# Nanobody substitutions at the interface with exodeoxyribonuclease 7 small subunit

The target was exodeoxyribonuclease 7 small subunit from a Gemmatimonadota bacterium.

Target sequence: MADDEIQNNVTLEERLARLNEIVRNLEEDTIDLEVALELFEEGIQHVRGAQSILNNAELRVKELVGSNEDLEVQQLKDDS

Starting nanobody, numbered sequentially rather than by an antibody scheme: EVQLVESGGGLVQAGGSLRLSCVASGIRVSIATLAWYRQPPGNERDWVATIMYKKIKYADSVKGRFTVSRDNAKNTLYLQMNSLEPEDTATYYCWDERKQIWGQGTLVTVSS

Backbone model:
Amino acid sequence: MADDEIQNNVTLEERLARLNEIVRNLEEDTIDLEVALELFEEGIQHVRGAQSILNNAELRVKELVGSNEDLEVQQLKDDS
Amino acid sequence: EVQLVESGGGLVQAGGSLRLSCVASGIRVSIATLAWYRQPPGNERDWVATIMYKKIKYADSVKGRFTVSRDNAKNTLYLQMNSLEPEDTATYYCWDERKQIWGQGTLVTVSS
């Protein structure tokens, strides 16, 4: 989606570190239910952010490799 | 329902300072991932700063001049802007990553 392309300059490592903090907070037996639900929802968004970063990295790798190999194949198909 | 309301914008002289506020409801500022963006007249929104828990990152164009902070008791995110320049003129927006929600914005005009 277009919103997944909005960058706030949070790296994959930073999202994973935050996820670890969230898990620790959720394991506390004194945590308030409303706070726990908000932390869980934030955690889901950090997973989505991490997946987006990994997908973009994969796309860039495919574009670099594909421009040498897949471009030749796709240009031949388009010309045919 | 998540709501973000920016305030504190106005007209300020070059070299001046201004503090923007983003009052949140429906989310806890203490744990949320929030960002400041700005949209100069006739241009696209530009990233200004992000706060994720205790980590704060700034755009190169504002480092050393702008400072993000928050007041958890008031559930409010702040942007302290110092040494303002005319190119800082923009509508400033607060953004919440979890809900993908923007505030309505607050206009900052920096006169020379």

All structures and outcomes were computed predictions, and nothing was measured in the laboratory.

## CDR2 and CDR1 against the target's helices

The first mutant combined Lys55→Arg and Lys57→Glu in CDR2 and was predicted to bind more weakly than the starting design. Both lysines had formed salt bridges with target Glu14, and Lys57 had hydrogen-bonded to the backbone of target Asn9. The mutant could not be placed reliably. A new carboxylate beside Glu14 may have been repelled, although arginine's bulk could also have contributed.

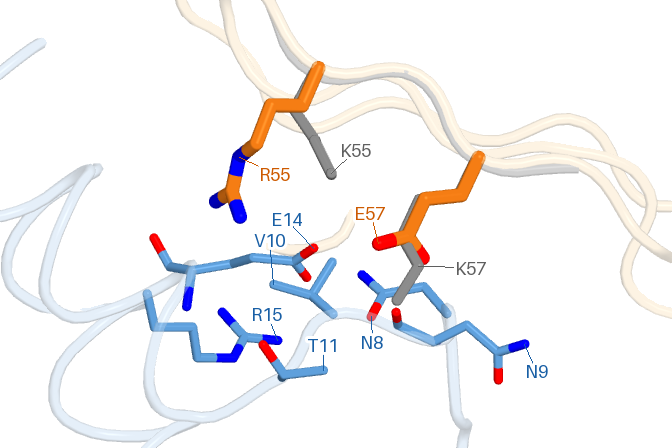
Lys55→Arg and Lys57→Glu overlaid on the earlier pose near target Asn9 and Glu14, with old side chains gray, new ones orange and target residues blue. Only one of the repeated predictions is pictured each time, with dashes for its possible hydrogen bonds; a bond that most other predictions lack is treated as absent in the text.

Ile27→Asn in CDR1 with Met52→Val in CDR2 gave a predicted loss. Ile27 had only grazed target Glu38, whereas Met52 had packed against target Val10, Glu14, Arg18 and His46. The binding mode became uncertain, perhaps because valine was too short to fill that space.

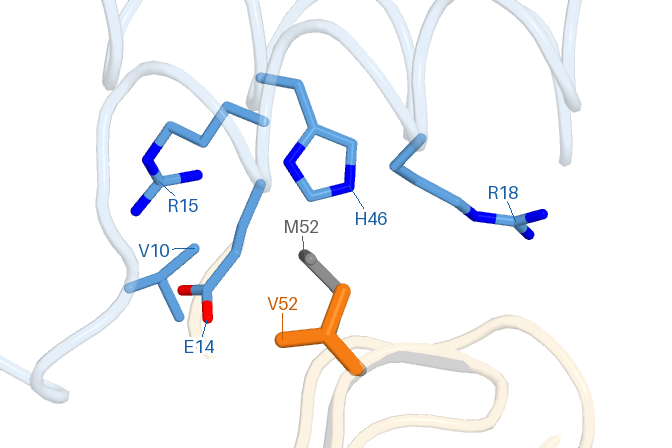
Met52→Val overlaid on the earlier pose among target Val10, Glu14, Arg18 and His46.

The CDR1 pair Arg28→Ile and Ala32→Thr was predicted to be harmful. Arg28 had formed salt bridges with target Glu34 and Glu38 and rested against target Val35, while Ala32 had lain at the edge of target Glu42. No dependable complex emerged, plausibly because isoleucine could not pair with the acidic residues.

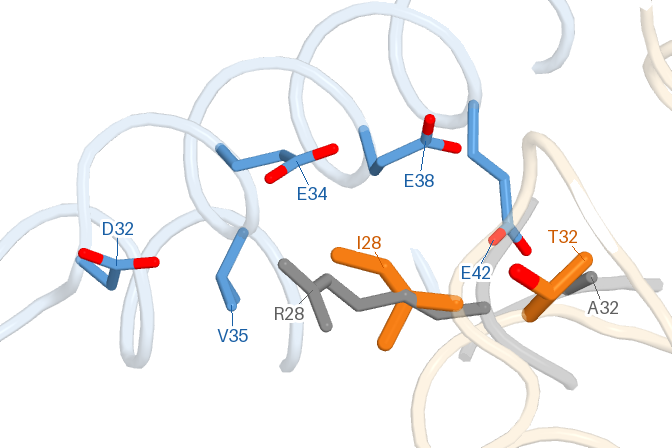
Arg28→Ile and Ala32→Thr near target Glu34, Val35, Glu38 and Glu42.

Lys55→Tyr alone was predicted to weaken binding. It removed the lysine that had packed and paired with target Glu14, and left the nanobody's position unresolved. Like the earlier arginine, tyrosine may have been too bulky for this site.

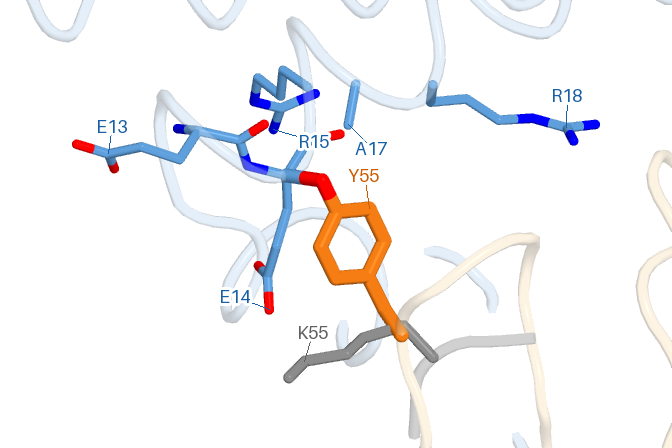
Lys55→Tyr beside target Glu13, Glu14 and Arg18.

A predicted loss followed Met52→Thr, with no reliable model of the complex. Threonine, short like valine and also polar, was probably a poor replacement for methionine against target Val10 and the aliphatic stems of target Glu14 and Arg18.

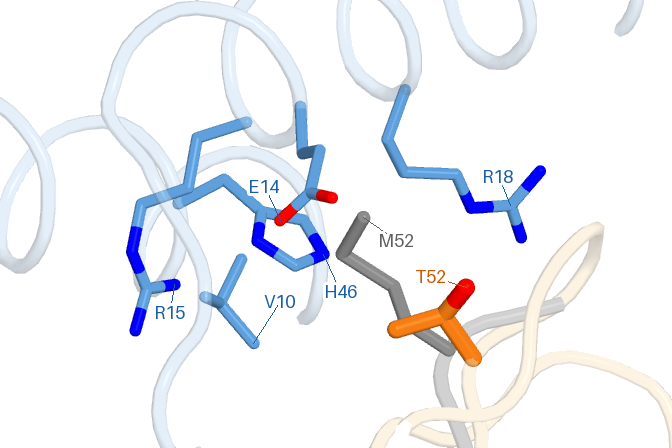
Met52→Thr overlaid on the earlier pose among target Val10, Glu14, Arg18 and His46.

## CDR1 and CDR3 around target Glu38 and Glu42

The mutant carrying Thr33→Gln in CDR1 and Gln100→Tyr in CDR3 was predicted to bind more weakly. Thr33 had hydrogen-bonded to target Glu42, and Gln100 had made no persistent contact. The new interface was undefined, but glutamine's longer reach may have misplaced the hydrogen-bond donor.

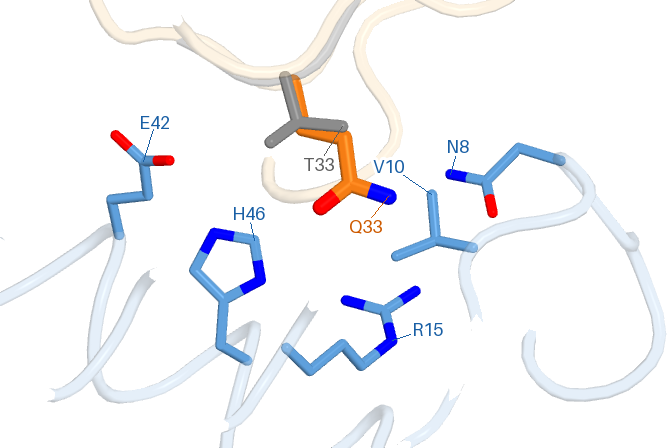
Thr33→Gln overlaid on the earlier pose near target Glu42 and His46.

Ile31→Leu in CDR1 together with Glu97→Tyr in CDR3 was predicted to be harmful. Ile31 had packed on target Glu38 and Leu39, with its backbone bonded to target Arg18. Glu97 had formed a salt bridge with target Arg15 and a hydrogen bond with target Asn8. Either altered packing or the missing charge could explain why no credible pose was found.

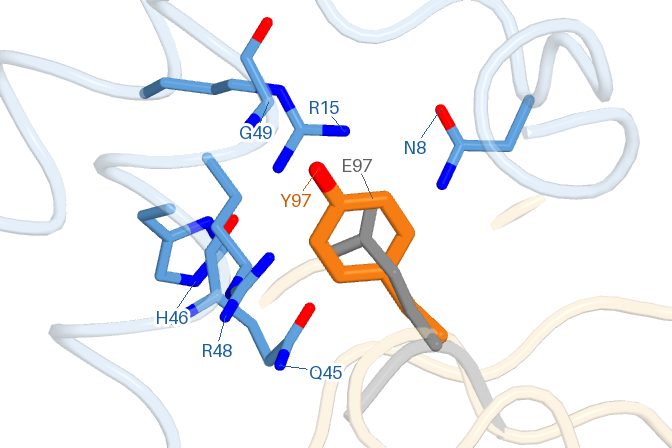
Glu97→Tyr overlaid on the earlier pose near target Asn8, Arg15 and Gln45.

Combining Arg28→Asp with Thr33→Phe produced a predicted loss, and the complex was again poorly defined. Aspartate brought a negative charge to the position facing target Glu34 and Glu38, while phenylalanine removed the hydroxyl that had bonded to target Glu42. Either could have been responsible.

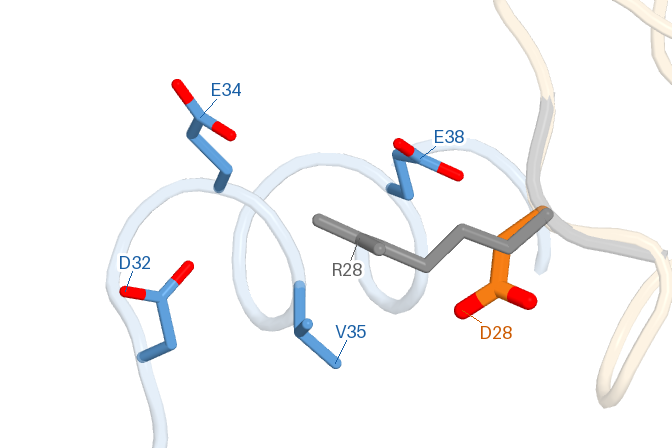
Arg28→Asp overlaid on the earlier pose near target Glu34, Val35 and Glu38.

Thr33→Asn by itself was predicted to bind more weakly and yielded no trustworthy pose. Asparagine can still donate hydrogen bonds, so the site beside target Glu42 appeared to need threonine's compact shape and hydroxyl position rather than polarity alone. The starting design remained the running best.

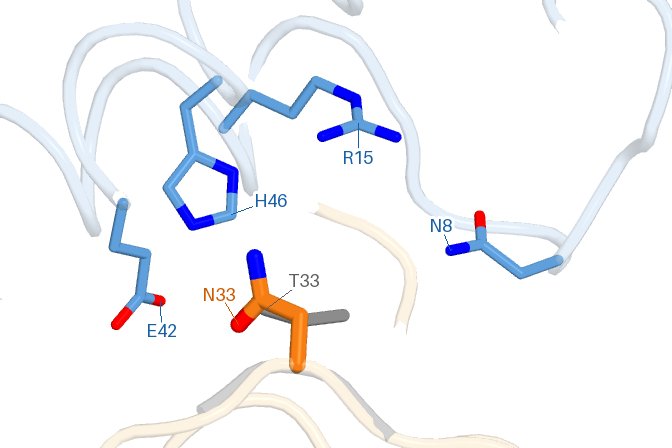
Thr33→Asn overlaid on the earlier pose near target Glu42 and His46.

## CDR2 and its neighbors near target Val10 and Glu14

Ala32→Ser with Met52→Ile gave a predicted gain and became the running best. Ser32 lightly brushed target Arg18 and Glu42. Ile52 kept the packing on target Val10 and Arg18, though not on Glu14 and His46. Nanobody Thr33, Tyr53 and Gln100 gained packing on target His46, Ala17 and Gln45, respectively, while nanobody Arg28 lost its backbone hydrogen bond to target Glu38. Isoleucine may have supplied the nonpolar volume that valine and threonine lacked, but its effect was not separated from that of Ser32.

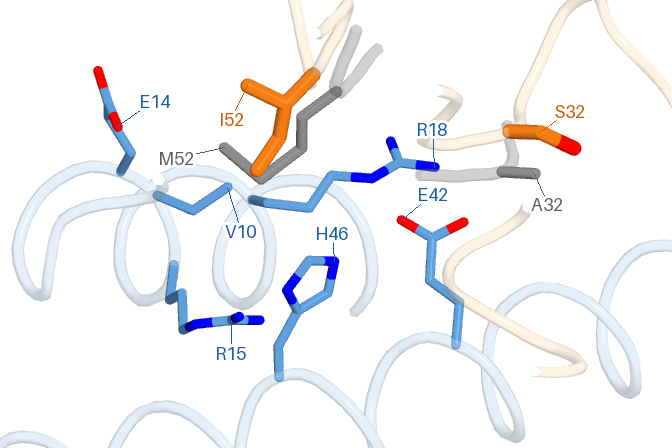
Met52→Ile and Ala32→Ser near target Val10, Arg18, Glu42 and His46.

Added to that design, Lys55→Thr and Lys57→Pro were predicted to make it bind much more tightly, and both were carried forward. The salt bridges to target Glu14 disappeared, as did the hydrogen bond to target Asn9. Thr55 hydrogen-bonded to Glu14 instead, and Pro57 made only glancing contact with Asn9 and Glu14. Nanobody Trp47 and Thr50 gained packing on target Asn8 and Val10, respectively. The lysine charges were therefore dispensable in this combination. Compact residues may have let CDR2 settle closer to the target's loop, although neither substitution was tested alone.

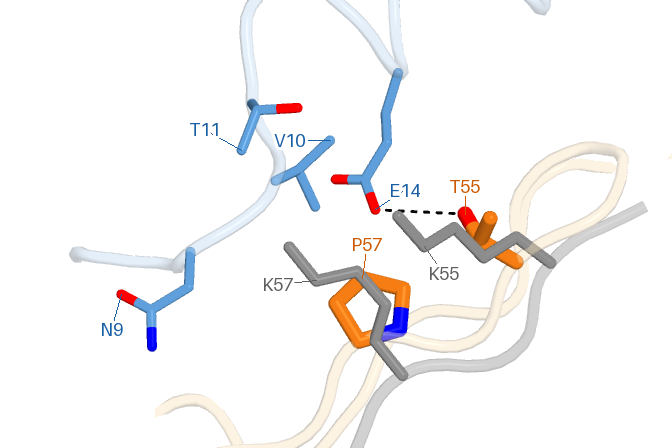
Lys55→Thr and Lys57→Pro beside target Asn9, Val10 and Glu14.

## The three CDRs and the target's charged surface

Arg28→His caused a large predicted loss relative to the running best. Histidine hydrogen-bonded to target Glu38 but gave up arginine's salt bridge to it and the packing on target Val35 and Glu38. New packing between nanobody Pro57 and target Val10 did not compensate. This single substitution suggested that position 28 needed a long, positively charged side chain, in keeping with the isoleucine and aspartate mutants.

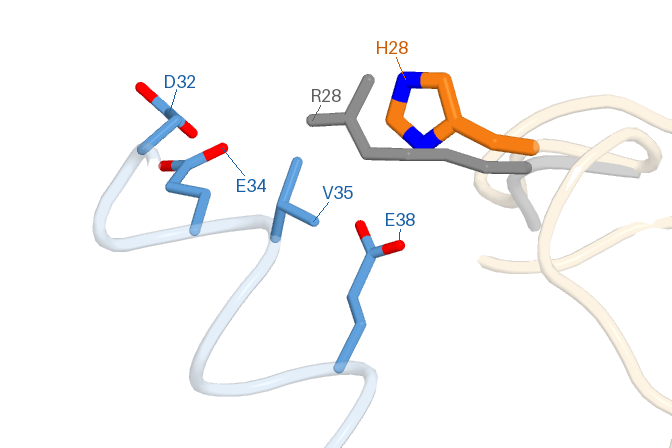
Arg28→His near target Glu34, Val35 and Glu38.

Ser32→Pro with Glu97→Leu was predicted to be very harmful. Ser32 had made only marginal contact with target Glu42, while Glu97 had paired with target Arg15 and packed on target Gln45. The mutant had no convincing pose. Leucine could not preserve the salt bridge, and proline may also have distorted CDR1.

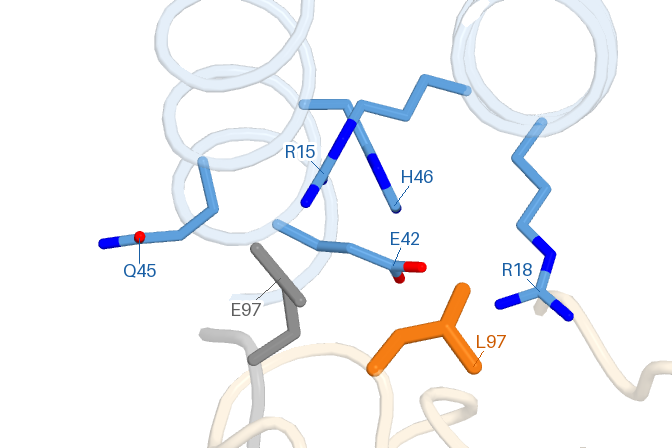
Glu97→Leu near target Arg15, Gln45 and His46.

The Arg28→Ser and Arg98→His mutant was predicted to bind far more weakly. Arg28 had paired with target Glu38, and Arg98 in CDR3 had lain across target Glu38, Glu41 and Glu42, forming a salt bridge with Glu41. Removing both charges from this acidic helix probably explained why the nanobody could not be positioned with confidence.

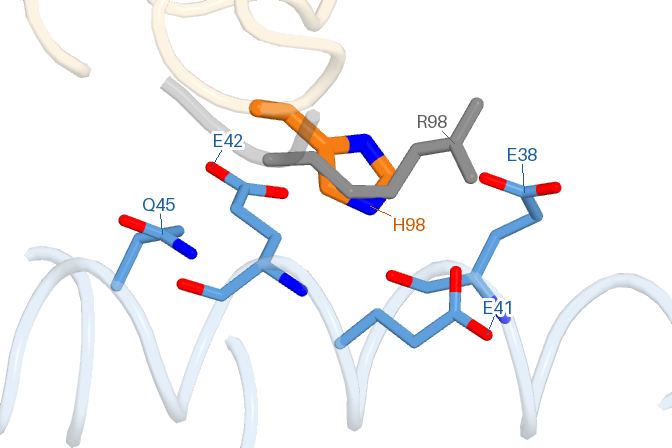
Arg98→His facing target Glu38, Glu41, Glu42 and Gln45.

Lys54→Asn in CDR2 was predicted to be helpful, and this mutant became the running best. Neither residue touched the target consistently, so the contacts did not explain the gain. Asparagine often suits tight turns and may have favored the loop's shape.

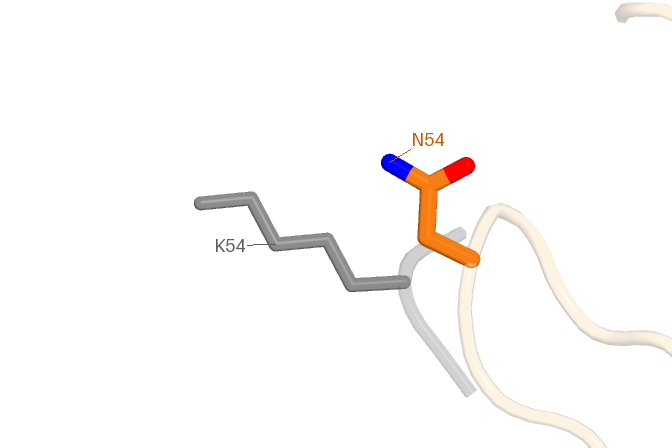
Lys54→Asn, with no target residue close enough to be drawn.

A large predicted loss came from Glu97→Thr alone, which left the binding mode unresolved. Glutamate had hydrogen-bonded to target Asn8, paired with target Arg15 and packed on target Gln45. Threonine is shorter and, like the tyrosine and leucine tried earlier, uncharged, which pointed to a need for a carboxylate within reach of Arg15.

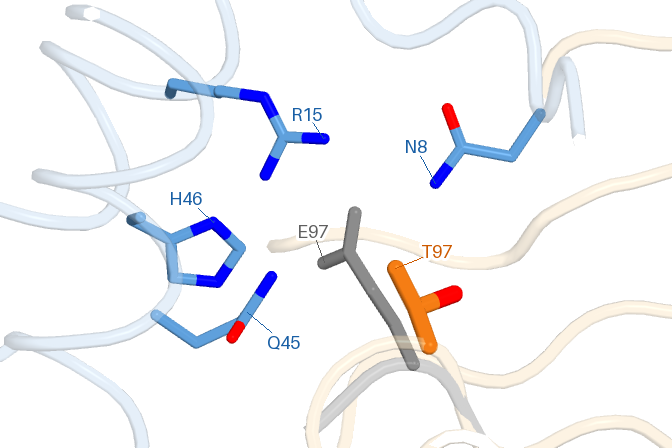
Glu97→Thr overlaid on the earlier pose near target Asn8, Arg15 and Gln45.

Arg28→Ile with Arg98→Tyr was predicted to weaken binding greatly. In the running best, Arg28 had paired with target Glu38, and Arg98 with target Glu38, Glu41 and Glu42. Neither replacement could form those salt bridges, and no reliable complex was obtained. Because Arg98 was only ever changed alongside Arg28, its own contribution remained uncertain.

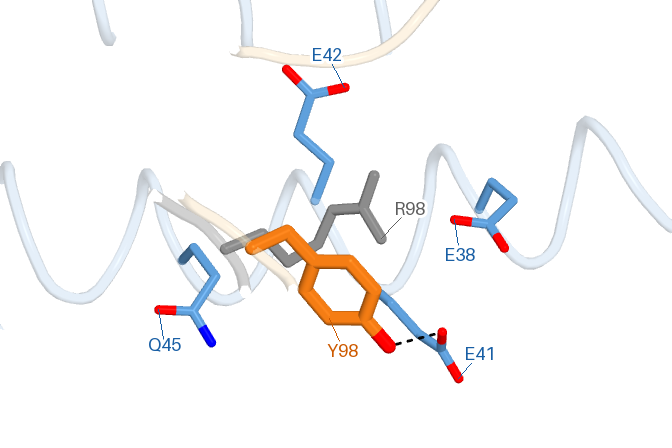
Arg98→Tyr facing target Glu38, Glu41, Glu42 and Gln45.

## The interface as a whole

The best design overall carried Ala32→Ser, Met52→Ile, Lys54→Asn, Lys55→Thr and Lys57→Pro. It had a confidently modelled interface and was predicted to bind far more tightly than the starting design.

Final sequence: EVQLVESGGGLVQAGGSLRLSCVASGIRVSISTLAWYRQPPGNERDWVATIIYNTIPYADSVKGRFTVSRDNAKNTLYLQMNSLEPEDTATYYCWDERKQIWGQGTLVTVSS

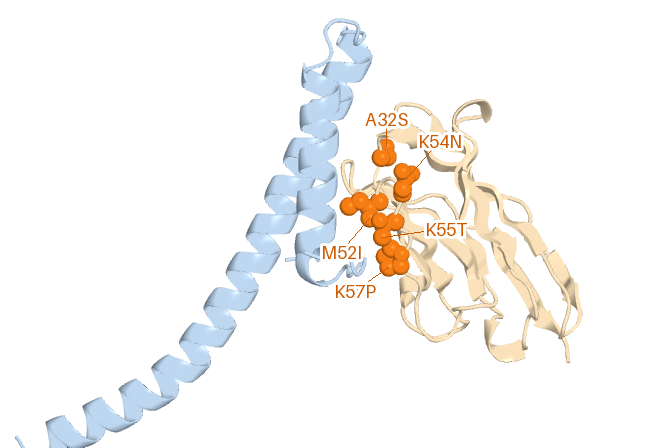
The final complex, with the target pale blue, the nanobody pale orange and side chains that differ from the start as orange spheres.

The predictions favored charge complementarity in CDR1 and CDR3: arginine at nanobody position 28, and probably 98, against the target's Glu38, Glu41 and Glu42, and glutamate at 97 against target Arg15. They also favored threonine at 33, hydrogen-bonded to target Glu42 and His46. In CDR2, the preferred combination placed nonpolar isoleucine at 52 against target Val10, Glu14, Arg18 and His46, with asparagine at 54 and compact residues at 55 and 57.

Other nanobody contacts were never tested individually. Ile31 packed on target Leu39, and Tyr53 on target Arg18 and Glu21, while Tyr37, Trp47, Thr50, Trp95 and Trp102 held the target's loop from Ile6 to Val10.

The predictions argued against removing the charges at 28 and 97, enlarging Thr33, placing a short or polar residue at 52, and adding bulk at 55.